The target is biphenyl 2,3-dioxygenase from Sphingomonas sp. Root710.

Target sequence: MAHMVIKTHRFQEVVEWYKTVLQTDVVFQNERVVFLTFDDEHHRIAIAHTPDIQSYSPGQCGIDHVAYSYGSLGELIHTYERLKAANIVPHWCINHGPTTSFYYKDPDGIRVELQVDNLAAVDPRAFFGTDVFARNSVGVDFDPDVLAAKFHAGVDEAELMKQGSAPAA

Starting minibinder sequence: SDKIYYIKVGNAELRYFTSPYFEILEIKVDKDKNLYIYTQYTDGKKLLVIFEYKDDKLKVAEVR

Structure prediction before any mutation:
Amino acid sequence: MAHMVIKTHRFQEVVEWYKTVLQTDVVFQNERVVFLTFDDEHHRIAIAHTPDIQSYSPGQCGIDHVAYSYGSLGELIHTYERLKAANIVPHWCINHGPTTSFYYKDPDGIRVELQVDNLAAVDPRAFFGTDVFARNSVGVDFDPDVLAAKFHAGVDEAELMKQGSAPAA
Amino acid sequence: SDKIYYIKVGNAELRYFTSPYFEILEIKVDKDKNLYIYTQYTDGKKLLVIFEYKDDKLKVAEVR
Repeated sequence: MAHMVIKTHRFQEVVEWYKTVLQTDVVFQNERVVFLTFDDEHHRIAIAHTPDIQSYSPGQCGIDHVAYSYGSLGELIHTYERLKAANIVPHWCINHGPTTSFYYKDPDGIRVELQVDNLAAVDPRAFFGTDVFARNSVGVDFDPDVLAAKFHAGVDEAELMKQGSAPAA
Repeated sequence: SDKIYYIKVGNAELRYFTSPYFEILEIKVDKDKNLYIYTQYTDGKKLLVIFEYKDDKLKVAEVR
């Protein structure tokens, strides 16, 4: 996948949000568009200033969310803590089985998932054939502060990546 | 800042990792060698991590 384009009537606010959340570099900008990247690609996200459109409506067709992968649980927890200090908090934290996932909403209400793979030593596709998945295809919610506290306490990452390791209250 | 603390209680040693986003307020050990680490995040939220001492090891028993 090369890139995606986001249309918004909240141009400056949305640009700053994606720069903060994804720690992007600005490749190009003017009054109508910003190109952002977080890797070697010339852009991964384009944000288009579109003043005549409406905000997101949950009753309409579209992309439910976009997911971004992190290399380790530690990187993901660090990102959660960094964003919390900037008053950007997830609305949903869930262990899907294959991933530990933090869900955020951008200023327009578009959902962003920040995730890490839980099953690096095992084929994650095998999880979809398990009885655990057949009984619960969504996953198990977790408390991000409990997960972070256990990580800082030196609990083994393999244990933290299991469903139910950081129960939600 | 990110630091590693080596906390020894009895025959157990705990590696505790910090981040720039919280501080350790207090560390306590009770008469049964259970360990209590009180922390506060930069947004003001306080957490207490309780470790049970058993079989010469410290394990997380509760996060409040």

All structures and binding outcomes here are computed predictions, and none has been measured in an experiment.

## Variant 1: Y16E/F22Y/Y41W

On the binder's strands, Y16 rests against target H152 and A153, F22 touches H152, and Y41 hydrogen-bonds to E81 while contacting K84. Judge Y16E/F22Y/Y41W: does binding drop?

Prediction: Yes, modelled binding drops sharply. No reliable pose emerges, so we cannot tell which mutation is responsible. The starting design remains the baseline, the design on which each variant is built and against which it is judged.

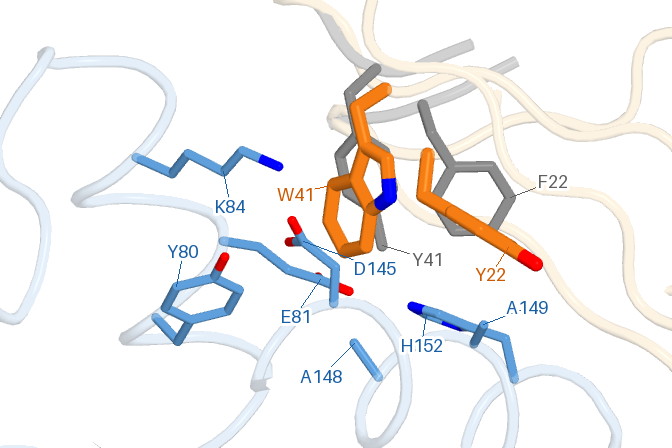
Binder Y41W and F22Y near target E81, K84 and H152, with old side chains gray, new ones orange and target residues blue. Only one of the repeated predictions is pictured each time, with dashes for its possible hydrogen bonds; a bond that most other predictions lack is treated as absent in the text.

## Variant 2: R15E/Y21L/F51H

Binder Y21, in a loop, lies against the target helix at H78, E81, R82 and A85. On the strands, F51 contacts target A153 and R15 grazes H152 through G154. Would R15E/Y21L/F51H bind better or worse than the baseline?

Prediction: Much worse, as computed. L21 keeps only E81 and A85, H51 hardly reaches A153, and E15 stays peripheral. Binder S19 also loses its hydrogen bond to E81. Thinner coverage of the helix may contribute, though the mutations cannot be separated.

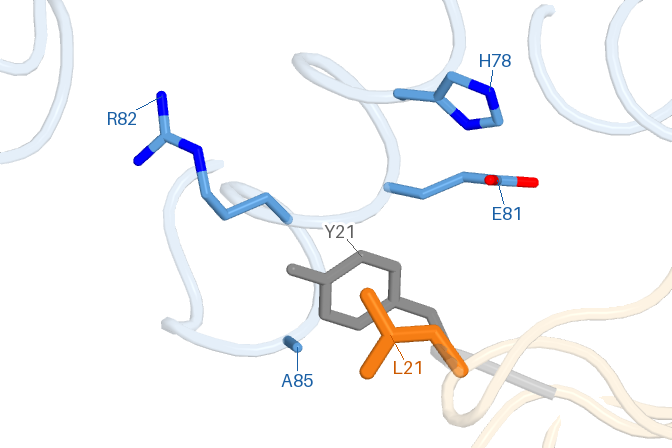
Binder Y21L beside target H78, E81, R82 and A85.

## Variant 3: L47F

Binder L47 sits on a strand, against target D145. Say we engineer in L47F: gain, loss or no real change?

Prediction: A large loss in expected binding. F47 still touches D145, so the contacts do not explain the result. The rigid ring may fit less comfortably than leucine.

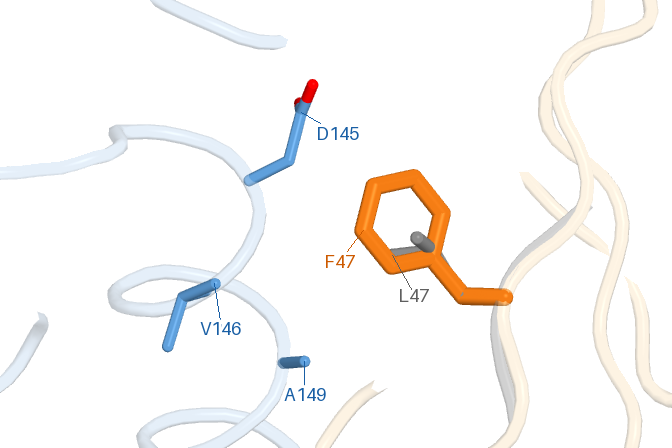
Binder L47F near target D145, V146 and A149.

## Variant 4: L14V/T42I/D43G

Binder L14, on a strand, just brushes target A153. In a binder loop, T42 skims target A85 and D43 leans on K84. With L14V/T42I/D43G, would the complex be more or less stable?

Prediction: More stable in the model, and this variant becomes the baseline. V14 still only brushes A153, while I42 and G43 make no lasting target contact. No new contact accounts for the gain. Glycine might ease the loop's turn, or valine might suit the strand, but neither is tested alone.

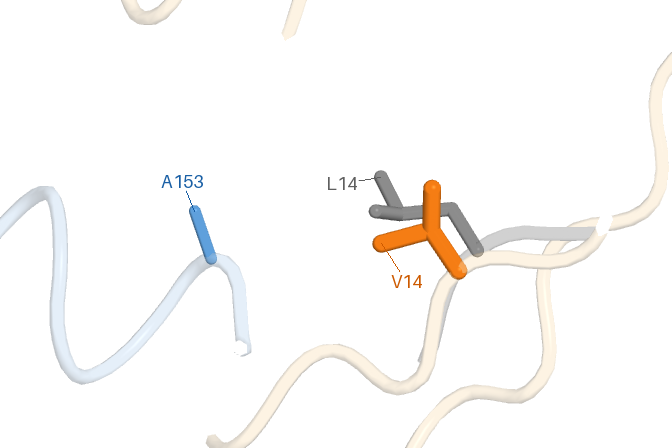
Binder L14V near target A153.

## Variant 5: T18H/F22H/F51I

Binder T18, in a loop, lightly touches target H152. F22 rests on that same histidine, and F51 on A153. In which direction does T18H/F22H/F51I shift affinity?

Prediction: Downward; predicted affinity falls steeply. H22 keeps its contact with H152 and adds a hydrogen bond, while H18 remains marginal. However, I51 scarcely meets A153, and binder Y21 loses target H78. The new bond may not make up for looser hydrophobic packing.

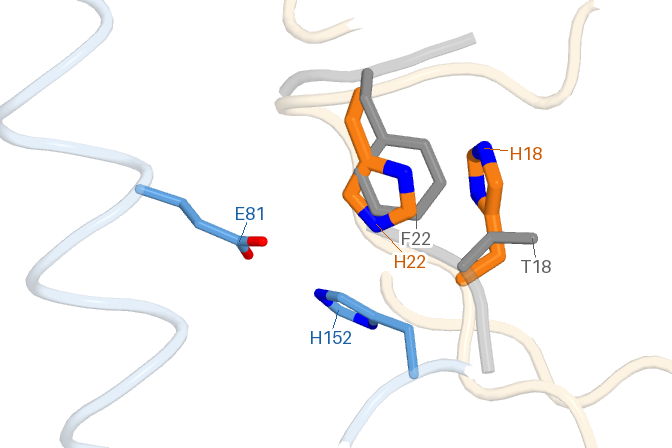
Binder F22H and T18H near target E81 and H152.

## Variant 6: Y21F

Binder Y21 covers target H78, E81, R82 and A85, and Y21F removes only its hydroxyl. Does binding drop?

Prediction: Yes, computed binding drops a long way. F21 touches the same residues, leaving the loss unexplained by contacts. The hydroxyl may suit this largely polar helix surface, and leucine, tried earlier, lacks it too.

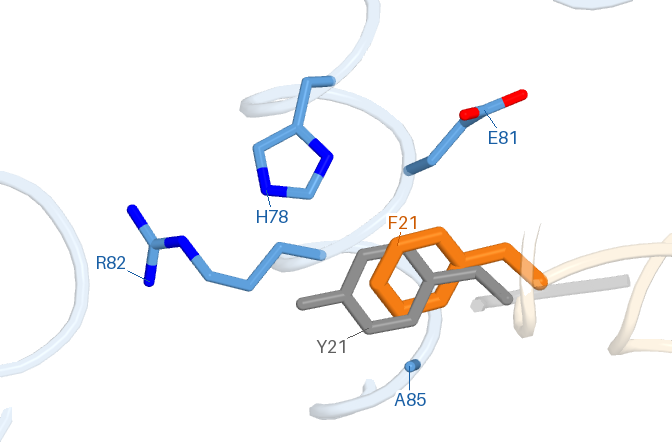
Binder Y21F against target H78, E81, R82 and A85.

## Variant 7: F22Q/F51M/V63Y

Binder V63, on the last strand, nestles against target V146, A149 and K150, while F22 and F51 meet H152 and A153 respectively. Would F22Q/F51M/V63Y bind better or worse than the baseline?

Prediction: Far worse, with no dependable pose predicted. Losing two aromatic rings could weaken packing, and tyrosine could crowd valine's place, but the individual effects are unknown.

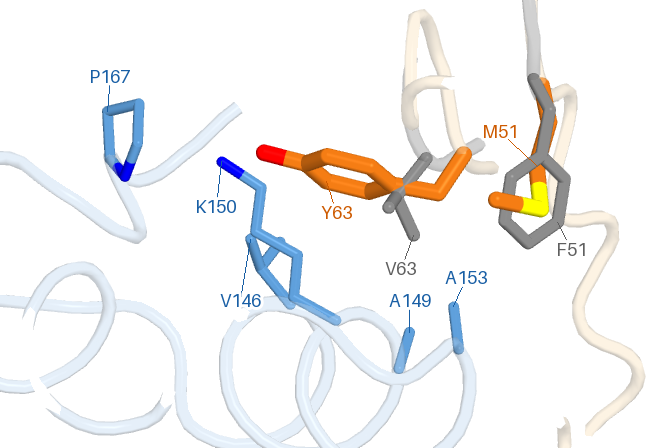
Binder V63Y and F51M near target V146, A149, K150 and A153.

## Variant 8: V63I

V63I adds one carbon to the binder side chain facing target V146, A149 and K150. Should we expect a gain, a loss or no real change?

Prediction: A heavy loss in modelled binding. I63 retains valine's partners, so the contacts offer no explanation. A snug site with little spare room would fit both this result and the one involving tyrosine.

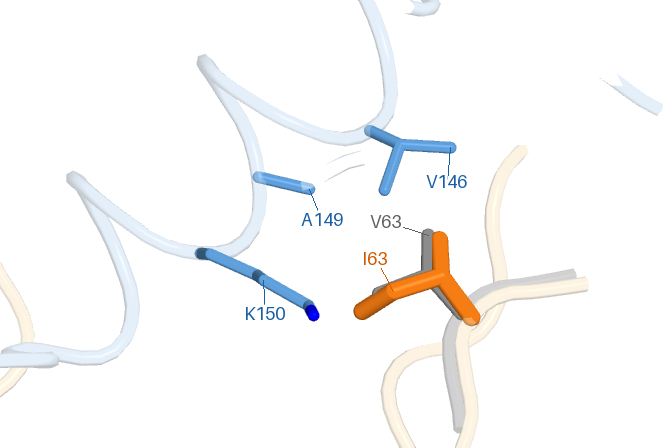
Binder V63I against target V146, A149 and K150.

## Variant 9: L47F

Binder L47 still rests on target D145, now in a baseline carrying L14V/T42I/D43G. If L47F goes into this background, is the complex more or less stable?

Prediction: Much less stable, as computed, and this time the pose is uncertain. Seeing a loss in both backgrounds strengthens the inference that the site suits leucine better than a bulky ring.

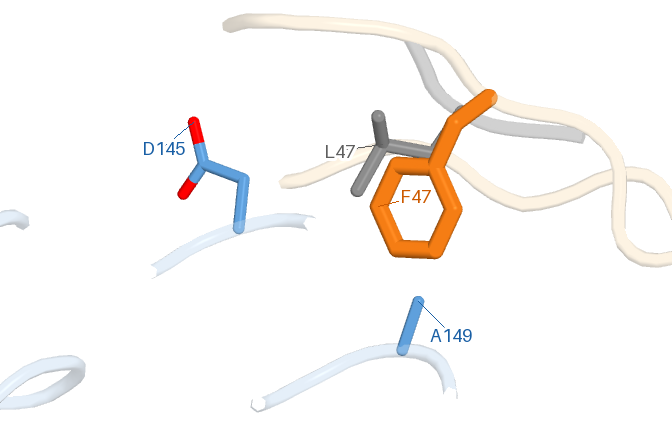
Binder L47F near target D145 and A149.

## Variant 10: Y41H

Binder Y41 lies along target E81 and K84 and hydrogen-bonds to the glutamate. Which way does Y41H move affinity?

Prediction: Downward, by a wide predicted margin, and the model cannot place the binder with confidence. Histidine can donate a hydrogen bond but is shorter than tyrosine. Reaching E81 may require tyrosine's particular geometry, which the earlier tryptophan also lacks.

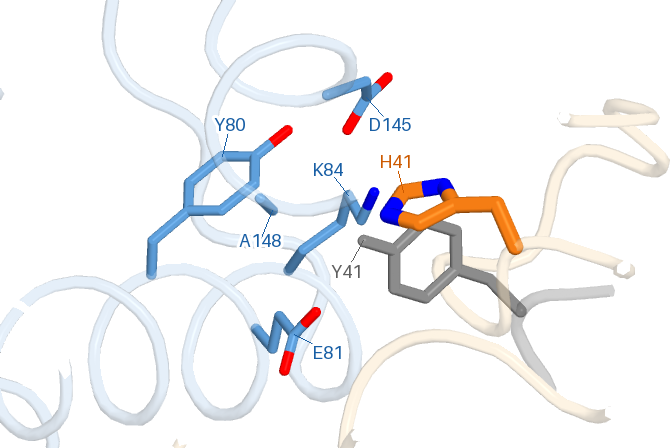
Binder Y41H, laid onto the earlier design's pose, near target E81, K84 and D145.

## Variant 11: S19T

Binder S19 hydrogen-bonds to target E81 from a loop. S19T keeps the hydroxyl and adds a methyl group. Does binding drop?

Prediction: Yes, expected binding drops severely, and no trustworthy pose remains. Threonine's branch may crowd the site or turn the hydroxyl away from E81, although neither can be confirmed without a pose.

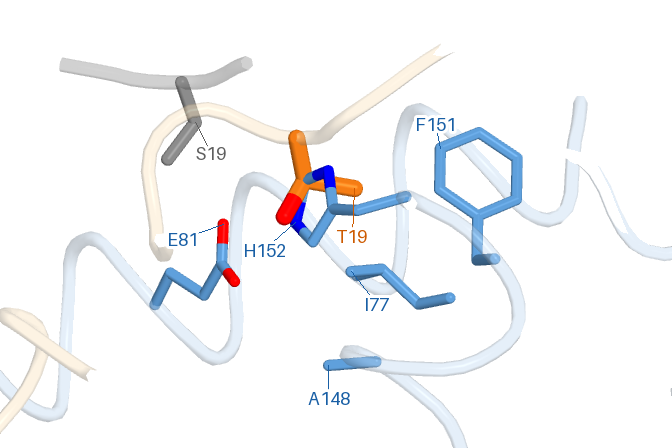
Binder S19T, laid onto the earlier design's pose, near target E81, F151 and H152.

## Variant 12: F22Y/Y41Q/L47Y

Binder F22 contacts target H152, Y41 engages E81 and K84, and L47 meets D145. Is F22Y/Y41Q/L47Y a better or worse binder than the baseline?

Prediction: Far worse in the model, which settles on no convincing pose. The variant gives up tyrosine at 41 and puts a ring at 47, echoing two single mutations that fared badly. Either could contribute, and the effect of F22Y stays unresolved.

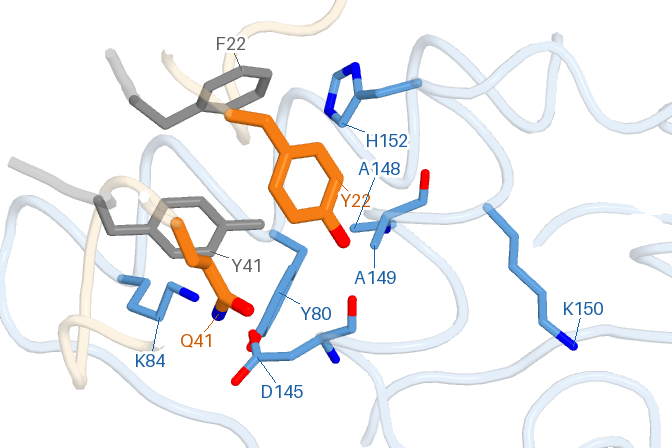
Binder Y41Q and F22Y, laid onto the earlier design's pose, near target K84, D145 and H152.

## Variant 13: V60E

Binder V60, on the last strand, touches target K150 and V155. Suppose we introduce V60E: gain, loss or no real change?

Prediction: A large predicted loss. E60 keeps both neighbours and forms a salt bridge with K150, and binder F22 picks up target E81, A148 and A149. Yet binder Y16 loses H152, F17 loses G154, and Y41 loses its hydrogen bond to E81. Accommodating the longer, charged side chain seems to shift the binder at a cost the salt bridge does not repay.

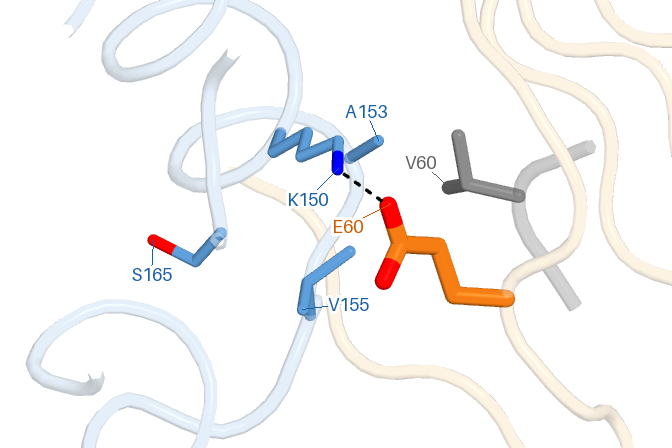
Binder V60E near target K150, A153 and V155.

## Variant 14: F17V

Binder F17 rests on target H152 and G154, and its strand backbone hydrogen-bonds to H152. Would F17V make the complex more or less stable?

Prediction: Far less stable, by the model's estimate. V17 has no persistent target contact, even through its backbone. Binder Y21 loses H78, V60 loses K150 and Y41 loses its bond to E81, although K45 gains a salt bridge to target D143 and packing on D145. The ring probably holds the strand where its backbone can bond.

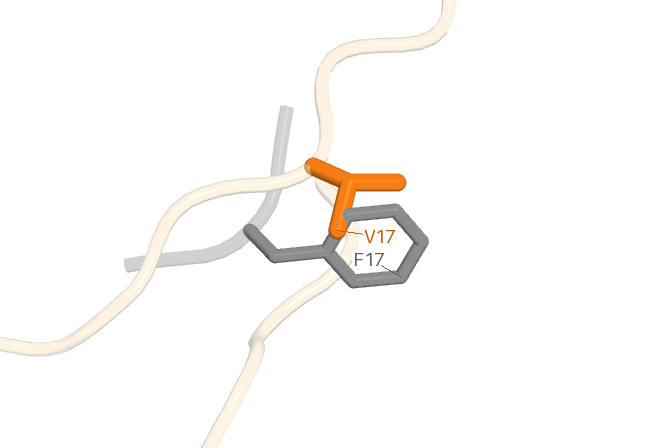
Binder F17V, with the old binder laid onto the new pose and no target residue close enough to draw.

## Variant 15: V60I

V60I lengthens the binder side chain beside target K150 and V155 while keeping it hydrophobic. In which direction does affinity move?

Prediction: Downward; computed affinity falls greatly, and the binder's placement becomes unreliable. Isoleucine and glutamate differ in chemistry but are both larger than valine, which suggests that space is limited here.

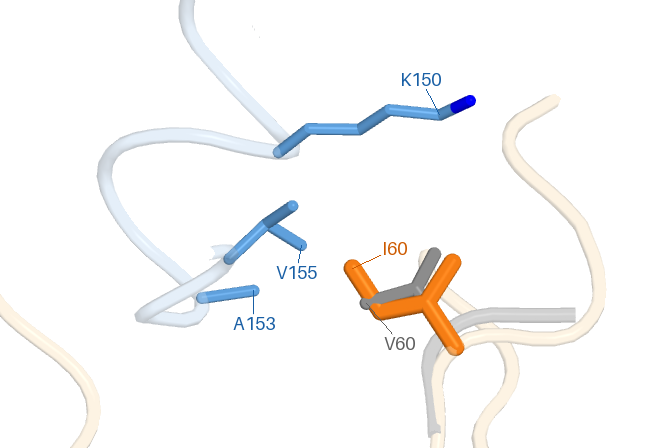
Binder V60I near target K150, A153 and V155.

## Variant 16: Y16F/F17Y/V49F

Binder Y16 contacts target H152 and A153, and F17 contacts H152 and G154. V49, on another strand, only grazes A149 and A153. Judge Y16F/F17Y/V49F: does binding drop?

Prediction: Yes, predicted binding drops substantially. F16 keeps its partners, Y17 keeps the backbone bonds and adds target F151, and F49 presses on A149, H152 and A153. Elsewhere, binder V60 trades K150 for A153, Y41 loses K84, and K45 loses its salt bridge to D145. Added bulk may lever the outer contacts apart, but no single mutation can be blamed.

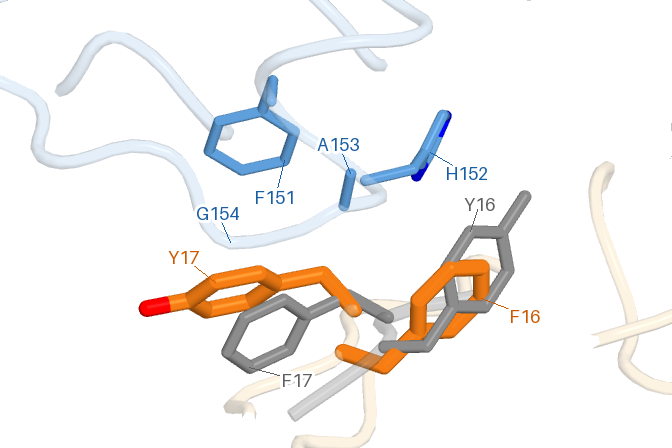
Binder F17Y and Y16F beside target F151, H152, A153 and G154.

## Variant 17: K45R

Binder K45, on a strand, forms a salt bridge with target D145. Would K45R bind better or worse than the baseline?

Prediction: Better, as modelled, so it becomes the baseline. R45 forms salt bridges with both D143 and D145 and packs against D145, which binder Y41 now touches too. Arginine's broad guanidinium group probably spans the neighbouring aspartates more readily than lysine's single amine.

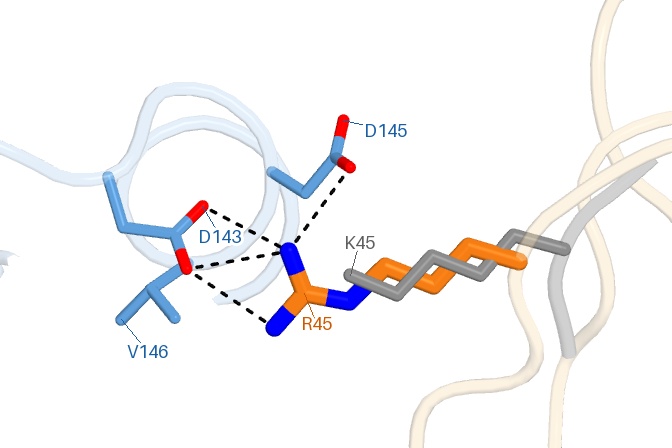
Binder K45R near target D143, D145 and V146.

## The best design and what the target wants

The best design carries L14V/T42I/D43G/K45R. It is predicted to bind far better than the starting design, with a confidently modelled interface.

Final sequence: SDKIYYIKVGNAEVRYFTSPYFEILEIKVDKDKNLYIYTQYIGGRKLLVIFEYKDDKLKVAEVR

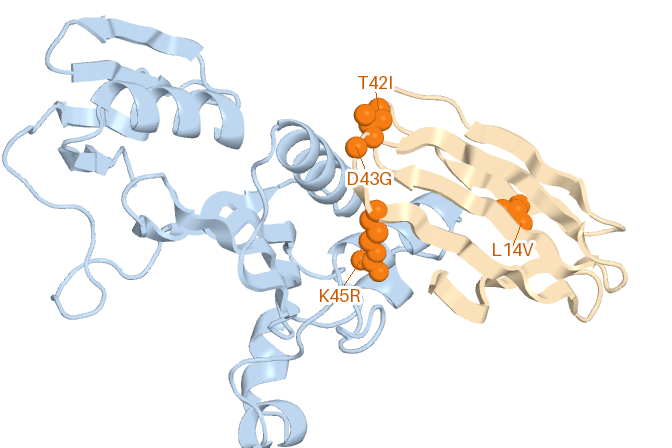
The whole final complex, with the target pale blue, the binder pale orange and side chains that differ from the start as orange spheres.

Against the target helix around E81, the predictions favor binder S19 and Y41 as hydrogen-bond partners for the glutamate, and Y21 as a broad cover from H78 to A85. Even close relatives of these hydroxyl-bearing residues fare badly.

Around target H152 and A153, they favor an aromatic ring at binder position 17, where phenylalanine appears to support the backbone hydrogen bonds. Binder Y16, F22 and F51 complete this patch and seem worth keeping, though they are changed only in combinations.

At target D143 and D145, the predictions favor arginine at binder position 45, with leucine at 47. Beside target V146, A149, K150 and V155, they favor compact valines at binder positions 60 and 63. Binder positions 14, 42 and 43 tolerate change and help as a group, without adding contacts.

The predictions argue against extra bulk at binder positions 19, 47, 60 and 63, against shrinking F17, and against replacing Y21 or Y41. They also warn against accepting a new hydrogen bond or salt bridge when it comes at the expense of established contacts elsewhere.